Scientist: The target is a TumE family protein from a toxin-antitoxin system of Gammaproteobacteria, possibly a single domain of it.
Target sequence: MNPDQGMENLLEMNGWIIQQERGYWVRLEAWRVEPSEHIPHGIRYNLTLHDHHNQRLMGFDNAHVPKAGRKRGYKGRIVEYDHQHTDMNCKGEPYCFESPAQLIEDFWTAVDDCLKKHGVIG
Starting minibinder, the first template: MTKEELIEKGKEKFRELYEEIKRNGGFLLFREGDIKFFFLILKDGVIIIVRREDESNALFEVVPLKEVLQ

Co-folded model of the target and the binder:
Amino acid sequence: MNPDQGMENLLEMNGWIIQQERGYWVRLEAWRVEPSEHIPHGIRYNLTLHDHHNQRLMGFDNAHVPKAGRKRGYKGRIVEYDHQHTDMNCKGEPYCFESPAQLIEDFWTAVDDCLKKHGVIG
Amino acid sequence: MTKEELIEKGKEKFRELYEEIKRNGGFLLFREGDIKFFFLILKDGVIIIVRREDESNALFEVVPLKEVLQ
Repeated sequence: MNPDQGMENLLEMNGWIIQQERGYWVRLEAWRVEPSEHIPHGIRYNLTLHDHHNQRLMGFDNAHVPKAGRKRGYKGRIVEYDHQHTDMNCKGEPYCFESPAQLIEDFWTAVDDCLKKHGVIG
Repeated sequence: MTKEELIEKGKEKFRELYEEIKRNGGFLLFREGDIKFFFLILKDGVIIIVRREDESNALFEVVPLKEVLQ
């Protein structure tokens, strides 16, 4: 896949809501931003899973800057710092963005795991 | 068109576009009329998402490749 085509596919899904079993649901958000050291590919994204009370259970996003990134990361390493959230009280964990297709596959794997953990699917 | 019919249409489109989807790295968004189809080939399955242009809600199915390609 052409990398530009994968990014356009991701952007096209912005605002999609995807129903899951038992009133759980997924929201996909993606939009263009000015490329920067934090987001060199120029795409902000926020992919989230919610329960039937509209509580966020987990999500993948790249809205957070690592604590050391502005002082150390810009000089010591090039970082796009993506966060994965895997339950209601999850702390953000680093996620390395590789491609739009890999992002979507990883997100749905995490959704599937979360739904199984909550007894929503088998 | 019913929810079931839309999903079946998505499966039919996946079969029609299978070679093109593979050429695009297993990831293709395709539009036909007012319907958008999203396909992502997984190891043993395919994610099929179908959405009407004027709606934000999409229909979703994960189908085993063996079943959808029969």
Every structure and every binding outcome discussed here comes from a structure prediction model, and none has been measured. What does Lys36Glu do, in strand 2 of the binder?

Colleague: The Lys36Glu mutant is expected to leave affinity about where it is, so the template stays as it was. In the template, the binder's Lys36 forms a salt bridge with the target's Glu12 and rests against the target's Trp16. Glu36 still rests against Trp16, but it now puts a negative charge near the negative Glu12. Since trading attraction for repulsion changes so little, that salt bridge probably contributes little to the predicted binding.

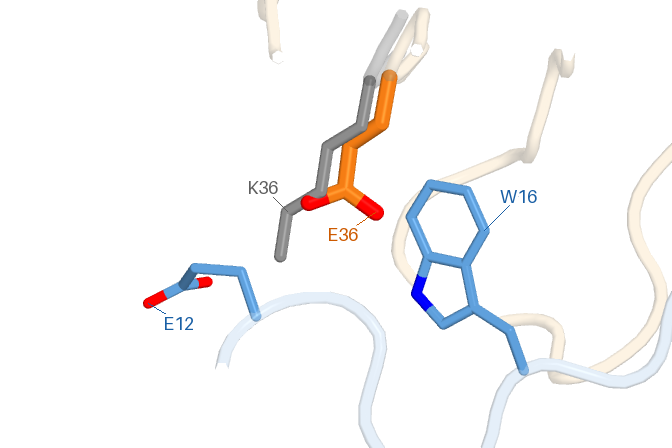
Close-up of Lys36Glu with the target's Glu12 and Trp16; the old side chain is gray, the new one orange and the target's residues blue. The close-ups each come from a single predicted structure, whose polar contacts are dashed; some don't hold up in repeat predictions, and the text doesn't count them.

Scientist: Next is Gly25Tyr, in a loop of the binder. Glycine has no side chain, and tyrosine has a large aromatic one. How does the mutant fare?

Colleague: It is expected to reduce affinity, and the template is kept. Gly25 makes only a slight contact with the target's Met1, so there is little here to lose directly. With Tyr25, the model no longer settles on a reliable placement of the binder, which leaves no new contacts to read. One plausible reason is size: this spot may have no room for a bulky ring.

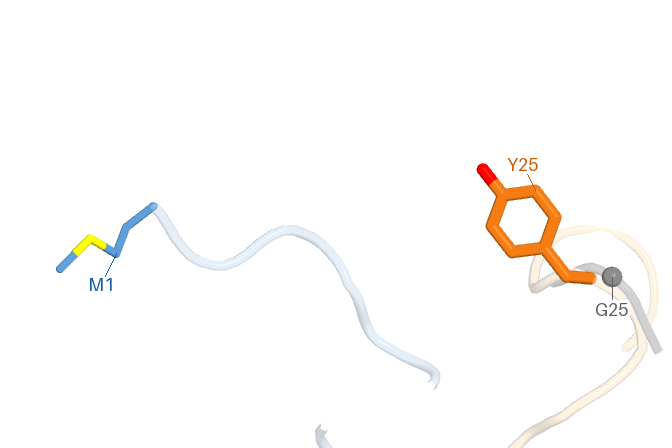
Close-up of Gly25Tyr with the target's Met1.

Scientist: And Phe60Leu, in strand 4? That swaps an aromatic side chain for a smaller, aliphatic one.

Colleague: No real change in affinity is expected, so Phe60 stays in the template. Phe60 packs against Ile18 and Trp108 of the target, and Leu60 packs against the same two residues. Both side chains are greasy, which is probably enough for this contact.

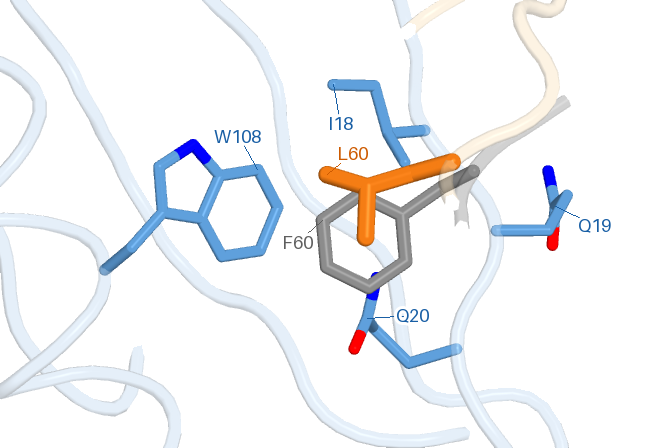
Close-up of Phe60Leu with the target's Ile18, Gln19, Gln20 and Trp108.

Scientist: What if the same position takes a branched side chain, as in Phe60Ile?

Colleague: Affinity is again expected to hold steady, and the template does not change. Ile60 keeps the contacts with the target's Ile18 and Trp108. Taken with the leucine mutant, this suggests that an aromatic ring is not required at position 60.

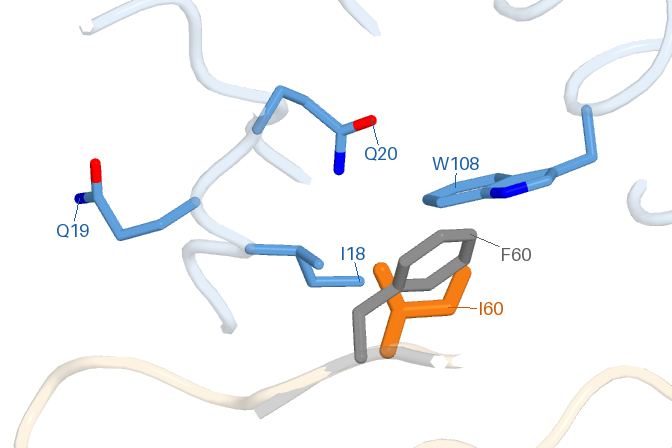
Close-up of Phe60Ile with the target's Ile18, Gln19, Gln20 and Trp108.

Scientist: Let's move to strand 1 and Leu29Met, a swap between two flexible, nonpolar side chains.

Colleague: This one is expected to make no clear difference to affinity, so the template keeps Leu29. Leu29 lies against the target's Glu12 and Trp16. Met29 keeps the Glu12 contact and loses the one with Trp16. The two side chains are close in size and polarity, which may be why the outcome hardly moves.

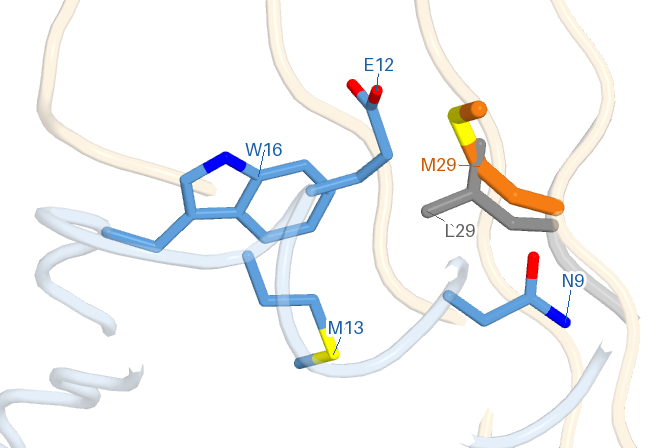
Close-up of Leu29Met with the target's Asn9, Glu12, Met13 and Trp16.

Scientist: Arg51Gln removes a positive charge from strand 3 but leaves a polar side chain. What comes of it?

Colleague: Affinity is expected to stay level, and Arg51 remains in the template. Arg51 packs against the target's Trp16. Gln51 does too, and adds a hydrogen bond to that same tryptophan. Elsewhere, the binder's Lys36 gains a hydrogen bond to the backbone of Glu12. Those additions bring no predicted gain, and the contacts don't say why. The positive charge, at least, seems dispensable.

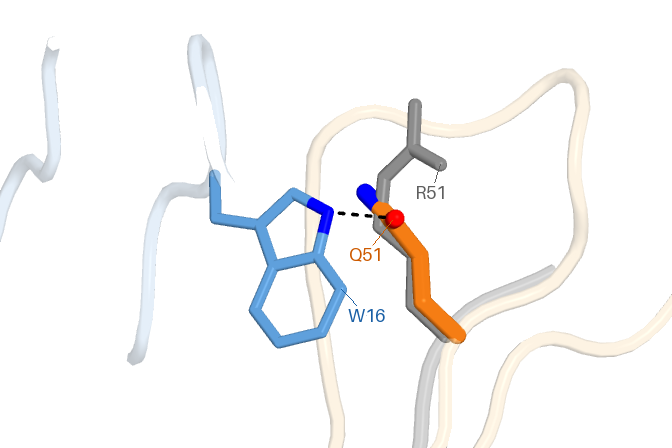
Close-up of Arg51Gln with the target's Trp16.

Scientist: Now Leu40Phe, in strand 2, which puts a larger aromatic group in place of leucine.

Colleague: The mutant is expected to match the template in affinity, so nothing is carried forward. Leu40 touches Ile104 and Glu105 on the target. Phe40 holds both and reaches Ala101 as well, while the binder's Leu42 loses its own contact with Glu105. One contact gained and one lost may roughly cancel.

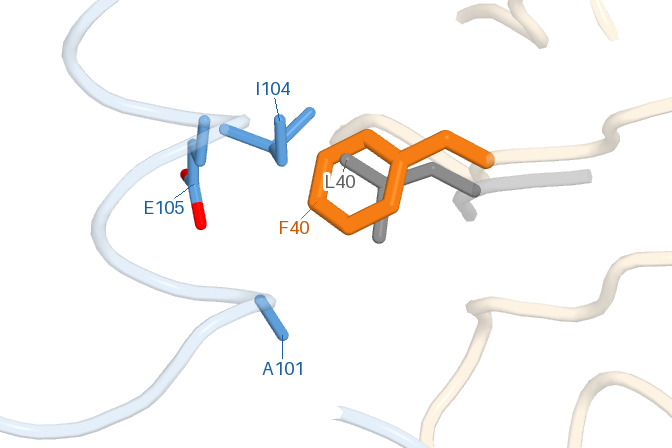
Close-up of Leu40Phe with the target's Ala101, Ile104 and Glu105.

Scientist: Back to position 60, this time with a polar side chain: Phe60Gln.

Colleague: Even this swap is expected to leave affinity much the same, and the template keeps Phe60. Gln60 still packs against the target's Ile18 and Trp108, and it forms a hydrogen bond to Gln20. Around it, the binder's Phe27 picks up Ile104, Ile49 picks up Trp108, and Leu40 exchanges Glu105 for Trp108. The new hydrogen bond may offset what is lost in greasy surface. Position 60 looks tolerant so far, whether the side chain is aromatic, aliphatic or polar.

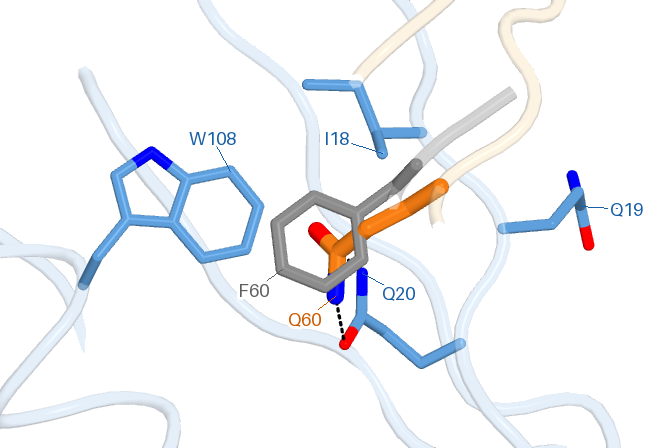
Close-up of Phe60Gln with the target's Ile18, Gln19, Gln20 and Trp108.

Scientist: Ala58Ser is a small change on paper, since it adds a single hydroxyl group in strand 4. Does it matter?

Colleague: It is expected to reduce affinity, so Ala58 stays. In the template, the backbone of Ala58 is hydrogen-bonded to the backbone of the target's Ile17, joining the binder's strand to a strand of the target. With Ser58, the model finds no placement it can trust, so there is no new contact to compare. The added polarity may be unwelcome here, but the contacts can't confirm that.

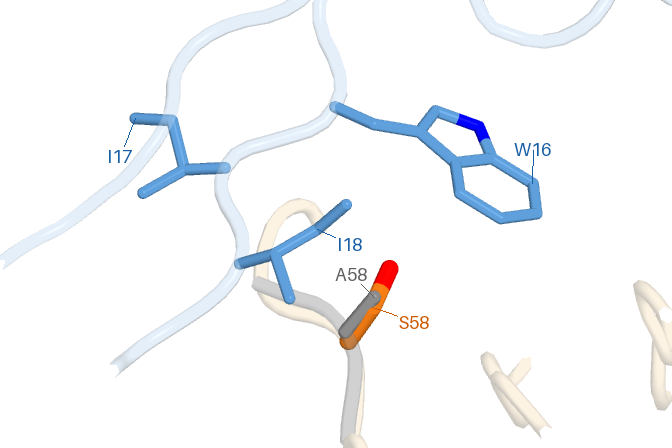
Close-up of Ala58Ser with the target's Trp16, Ile17 and Ile18.

Scientist: Position 25 comes up again with Gly25Ala, which adds only a methyl group.

Colleague: Here affinity is expected to stay about the same, and the template keeps its glycine. The faint contact between Gly25 and the target's Met1 is not steadily kept by Ala25, and its loss seems to cost nothing. Set beside the tyrosine mutant, this fits the idea that a small side chain is accepted at this position and a bulky one is not.

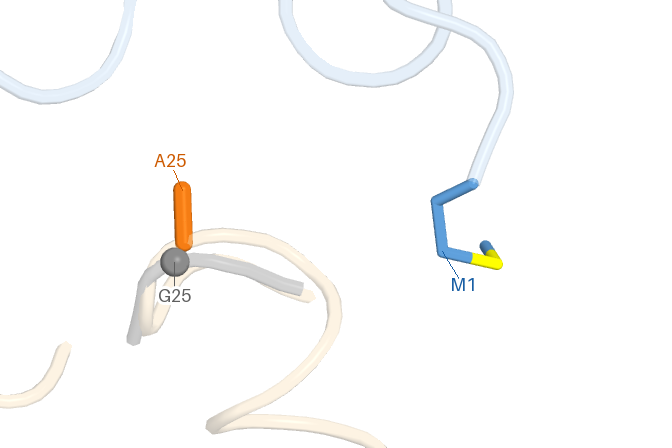
Close-up of Gly25Ala with the target's Met1.

Scientist: Leu29Phe returns to strand 1 and offers the target an aromatic ring in place of leucine.

Colleague: This mutant is expected to enhance affinity, so Phe29 enters the template. Leu29 packs against the target's Glu12 and Trp16. Phe29 packs against Asn9 and Glu12, and the binder's backbone at this position also forms a hydrogen bond to Asn9. Farther away, Ala58 gains a contact with Ile18 and a second backbone pairing, with Gln19, while Lys36 gives up its salt bridge with Glu12. The larger aromatic side chain probably suits this surface better than leucine or methionine, though the shifts elsewhere may share in the effect.

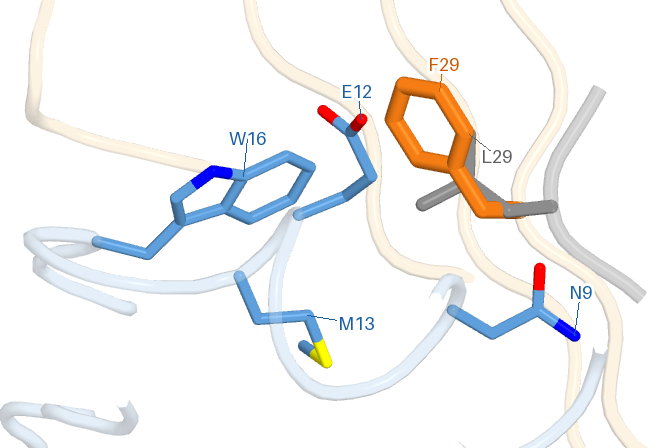
Close-up of Leu29Phe with the target's Asn9, Glu12, Met13 and Trp16.

Scientist: With Phe29 in the template, what does Asn57Ser do? It exchanges one polar loop residue for a smaller one.

Colleague: It too is expected to enhance affinity, and Ser57 is carried forward. Asn57 only grazes the target's Ile17 and Gln19. Ser57 sits firmly against both and forms a hydrogen bond to Gln19. A shorter side chain that is still polar probably lets the loop lie closer to the target here.

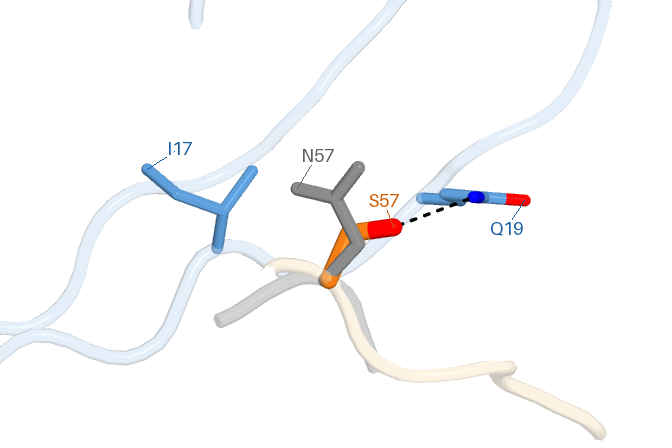
Close-up of Asn57Ser with the target's Ile17 and Gln19.

Scientist: Phe27Gln, in strand 1, is a more drastic swap, because a large aromatic residue gives way to a polar one.

Colleague: The mutant is expected to enhance affinity by a large margin, and Gln27 joins the template. Phe27 packs against Asn9, Pro100, Ala101 and Ile104 of the target, with a hydrogen bond from its backbone to Asn9. Gln27 keeps only the Ala101 contact, but its side chain forms a hydrogen bond to the backbone of Ala101. Other contacts move as well. The binder's Phe29 gains Met13 and loses its backbone hydrogen bond to Asn9, Leu40 trades Ile104 and Glu105 for Trp108, and Asp44 comes near the like-charged Asp112. A polar partner for the target's backbone may be worth more here than a broad greasy contact, although a gain this large is not fully explained by the contacts.

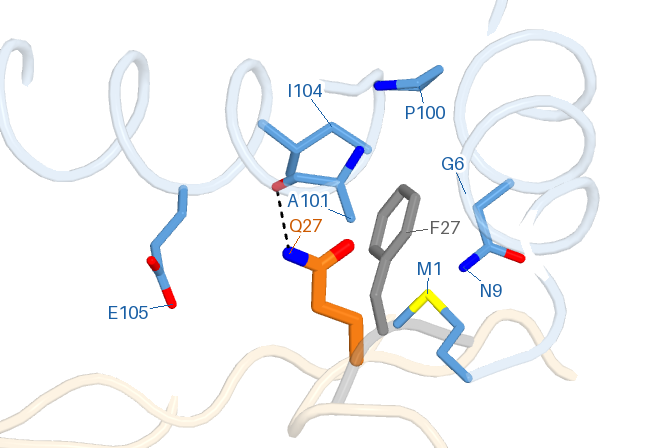
Close-up of Phe27Gln with the target's Met1, Gly6, Asn9, Pro100, Ala101, Ile104 and Glu105.

Scientist: Arg23Ala lies in helix 1 and trims a long, charged side chain to a methyl group. Does the template change?

Colleague: It doesn't, because affinity is expected to be essentially unaffected. Arg23 has just a marginal contact with the target's Met1, and Ala23 has the same. A side chain that does so little at the interface can probably be cut back without consequence.

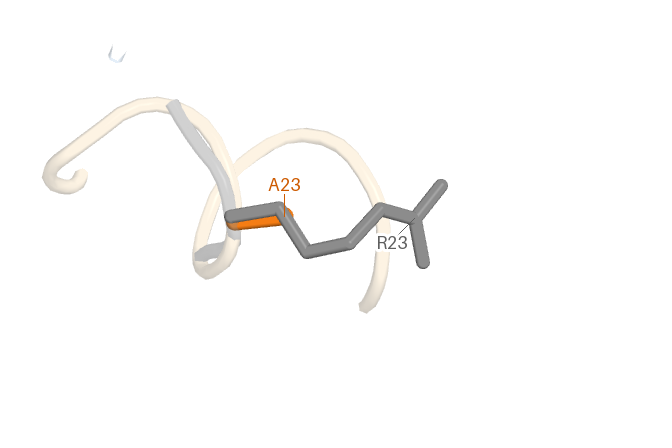
Close-up of Arg23Ala, where no target residue is close enough to be drawn.

Scientist: Arg51Gln can now be asked again, on a template that carries Gln27, Phe29 and Ser57.

Colleague: The answer is the same as before: no appreciable change in affinity is expected, and Arg51 stays. Gln51 replaces the packing against the target's Trp16 with a hydrogen bond to it. The binder's Phe29 regains its backbone hydrogen bond to Asn9, Phe38 exchanges Asn9 for Trp16, and Asp44 no longer sits near Asp112. These changes seem to balance out. On either template, position 51 appears able to meet Trp16 with or without a positive charge.

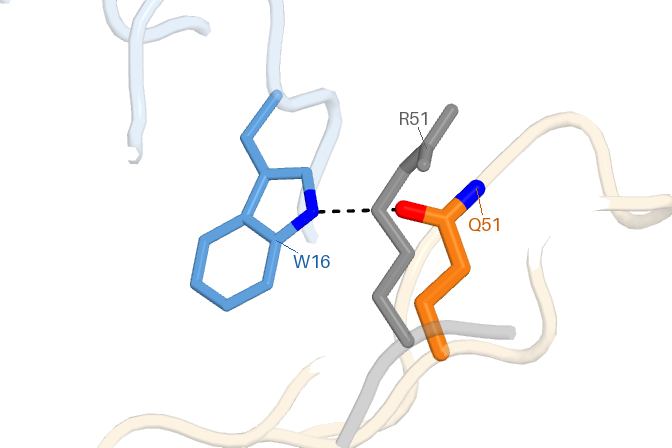
Close-up of Arg51Gln, on the later template, with the target's Trp16.

Scientist: How about Leu59Met, in strand 4, next to Ala58?

Colleague: It is expected to have no noticeable effect on affinity, so Leu59 is retained. Leu59 makes a weak contact with the target's Gln19, and Met59 makes none that lasts. The neighboring Ala58 picks up a contact with Trp16. With so little touching the target at position 59, a swap between two nonpolar side chains probably has little to act on.

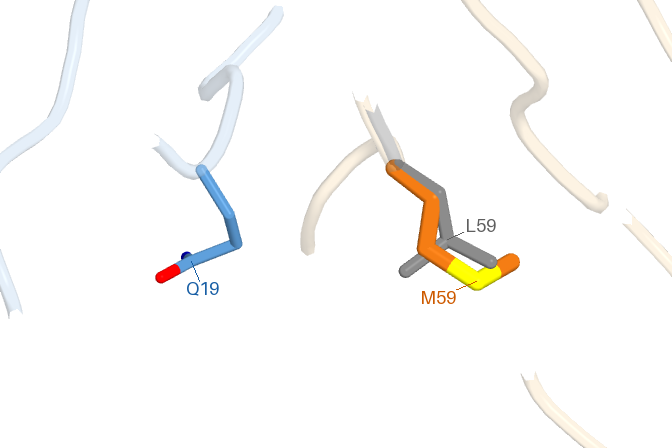
Close-up of Leu59Met with the target's Gln19.

Scientist: Phe38Met, in strand 2, gives up an aromatic ring for a flexible side chain. What is the outcome?

Colleague: Affinity is expected to be unchanged in any meaningful way, and the template keeps Phe38. Phe38 packs against the target's Asn9, Met13 and Ile104, and Met38 holds the first two but not Ile104. Meanwhile the binder's Leu42 gains Trp108, Ala58 gains Trp16, and Asp44 moves away from Asp112. Methionine is still large and nonpolar, which may be enough at this position.

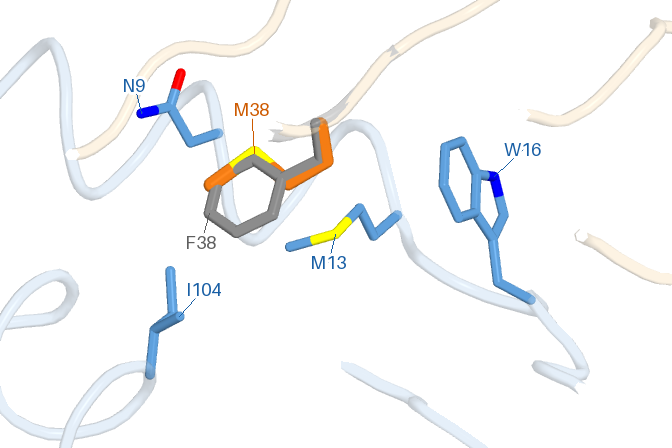
Close-up of Phe38Met with the target's Asn9, Met13, Trp16 and Ile104.

Scientist: Position 58 comes up once more, with Ala58Asn. Asparagine is both larger and more polar than alanine.

Colleague: This swap is expected to reduce affinity, and Ala58 stays in the template. Ala58 pairs through its backbone with the target's Ile17 and Gln19 and packs against Ile18. Asn58 keeps the pairing with Ile17 but loses the one with Gln19. In return it packs against Trp16 as well as Ile18, and its side chain forms a hydrogen bond to the backbone of Ile17. Elsewhere, Lys36 recovers its salt bridge with Glu12, Gln27 gains Met1, and Leu42 trades Glu105 for Trp108, while Phe38 loses Asn9 and Ile49 loses Ile18. So the mutant does worse despite several new contacts. Serine also fails to help here, so a polar side chain may simply suit this strand poorly.

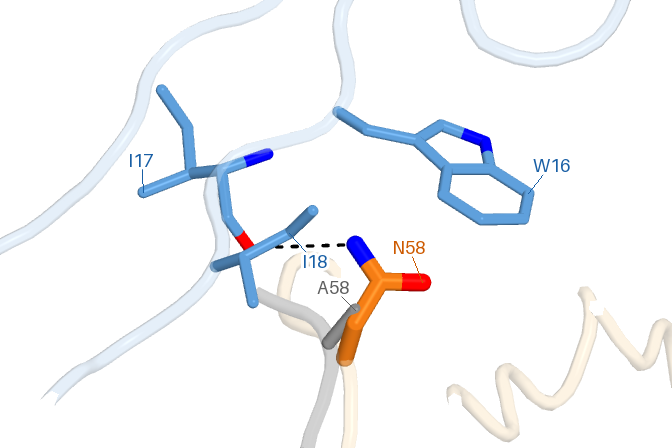
Close-up of Ala58Asn with the target's Trp16, Ile17 and Ile18.

Scientist: Which design stands as the overall best, then?

Colleague: It is the template with Leu29Phe/Asn57Ser/Phe27Gln, and it is expected to bind far more strongly than the starting design.
Final binder sequence: MTKEELIEKGKEKFRELYEEIKRNGGQLFFREGDIKFFFLILKDGVIIIVRREDESSALFEVVPLKEVLQ

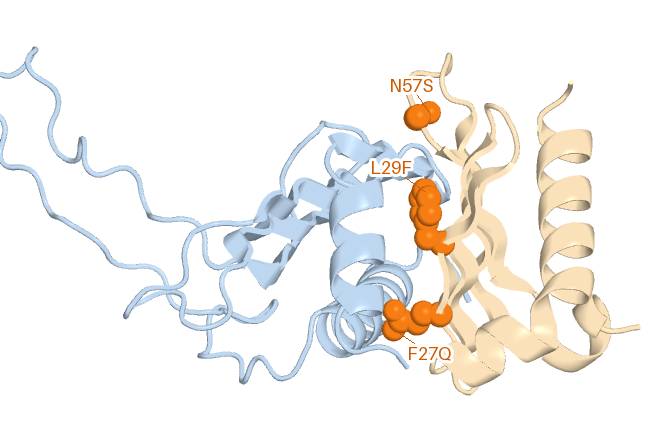
The whole final complex, with the target in pale blue, the binder in pale orange and the side chains that differ from the start shown as orange spheres.

Scientist: What does this target want from a binder?

Colleague: The predictions favor a binder whose strand 4 pairs with the target's strand around Ile17 and Gln19, while its other strands cover Trp16, Trp108 and the helix residues near Asn9 and Ala101. Position 58 calls for alanine, since both polar replacements are predicted to weaken binding. Position 57 favors serine, small and polar, beside Gln19.

In strand 1, position 29 favors phenylalanine over leucine or methionine. Position 27 favors glutamine, which can hydrogen-bond to the backbone of Ala101. That is the largest predicted gain, but it was seen only with Phe29 and Ser57 already present, so its size in another setting is unknown.

Scientist: And where is there freedom?

Colleague: Position 60 accepts phenylalanine, leucine, isoleucine or glutamine against Ile18 and Trp108. Position 38 takes phenylalanine or methionine, position 40 takes leucine or phenylalanine, and position 51 takes arginine or glutamine beside Trp16. The charge at position 36 seems to matter little, so a salt bridge to Glu12 is not something to rely on. Positions 23 and 59 hardly touch the target and tolerate the one swap tried at each. Leu42, Ile47 and Ile49 also line the interface, but no swap tests them.

Scientist: What should be avoided?

Colleague: The predictions warn against a bulky tyrosine at position 25, where glycine or alanine does equally well, and against polar side chains at position 58. They also caution against counting contacts: Ala58Asn gains several and is still expected to bind less well, while Phe27Gln gives up much of its own packing and is expected to bind far better.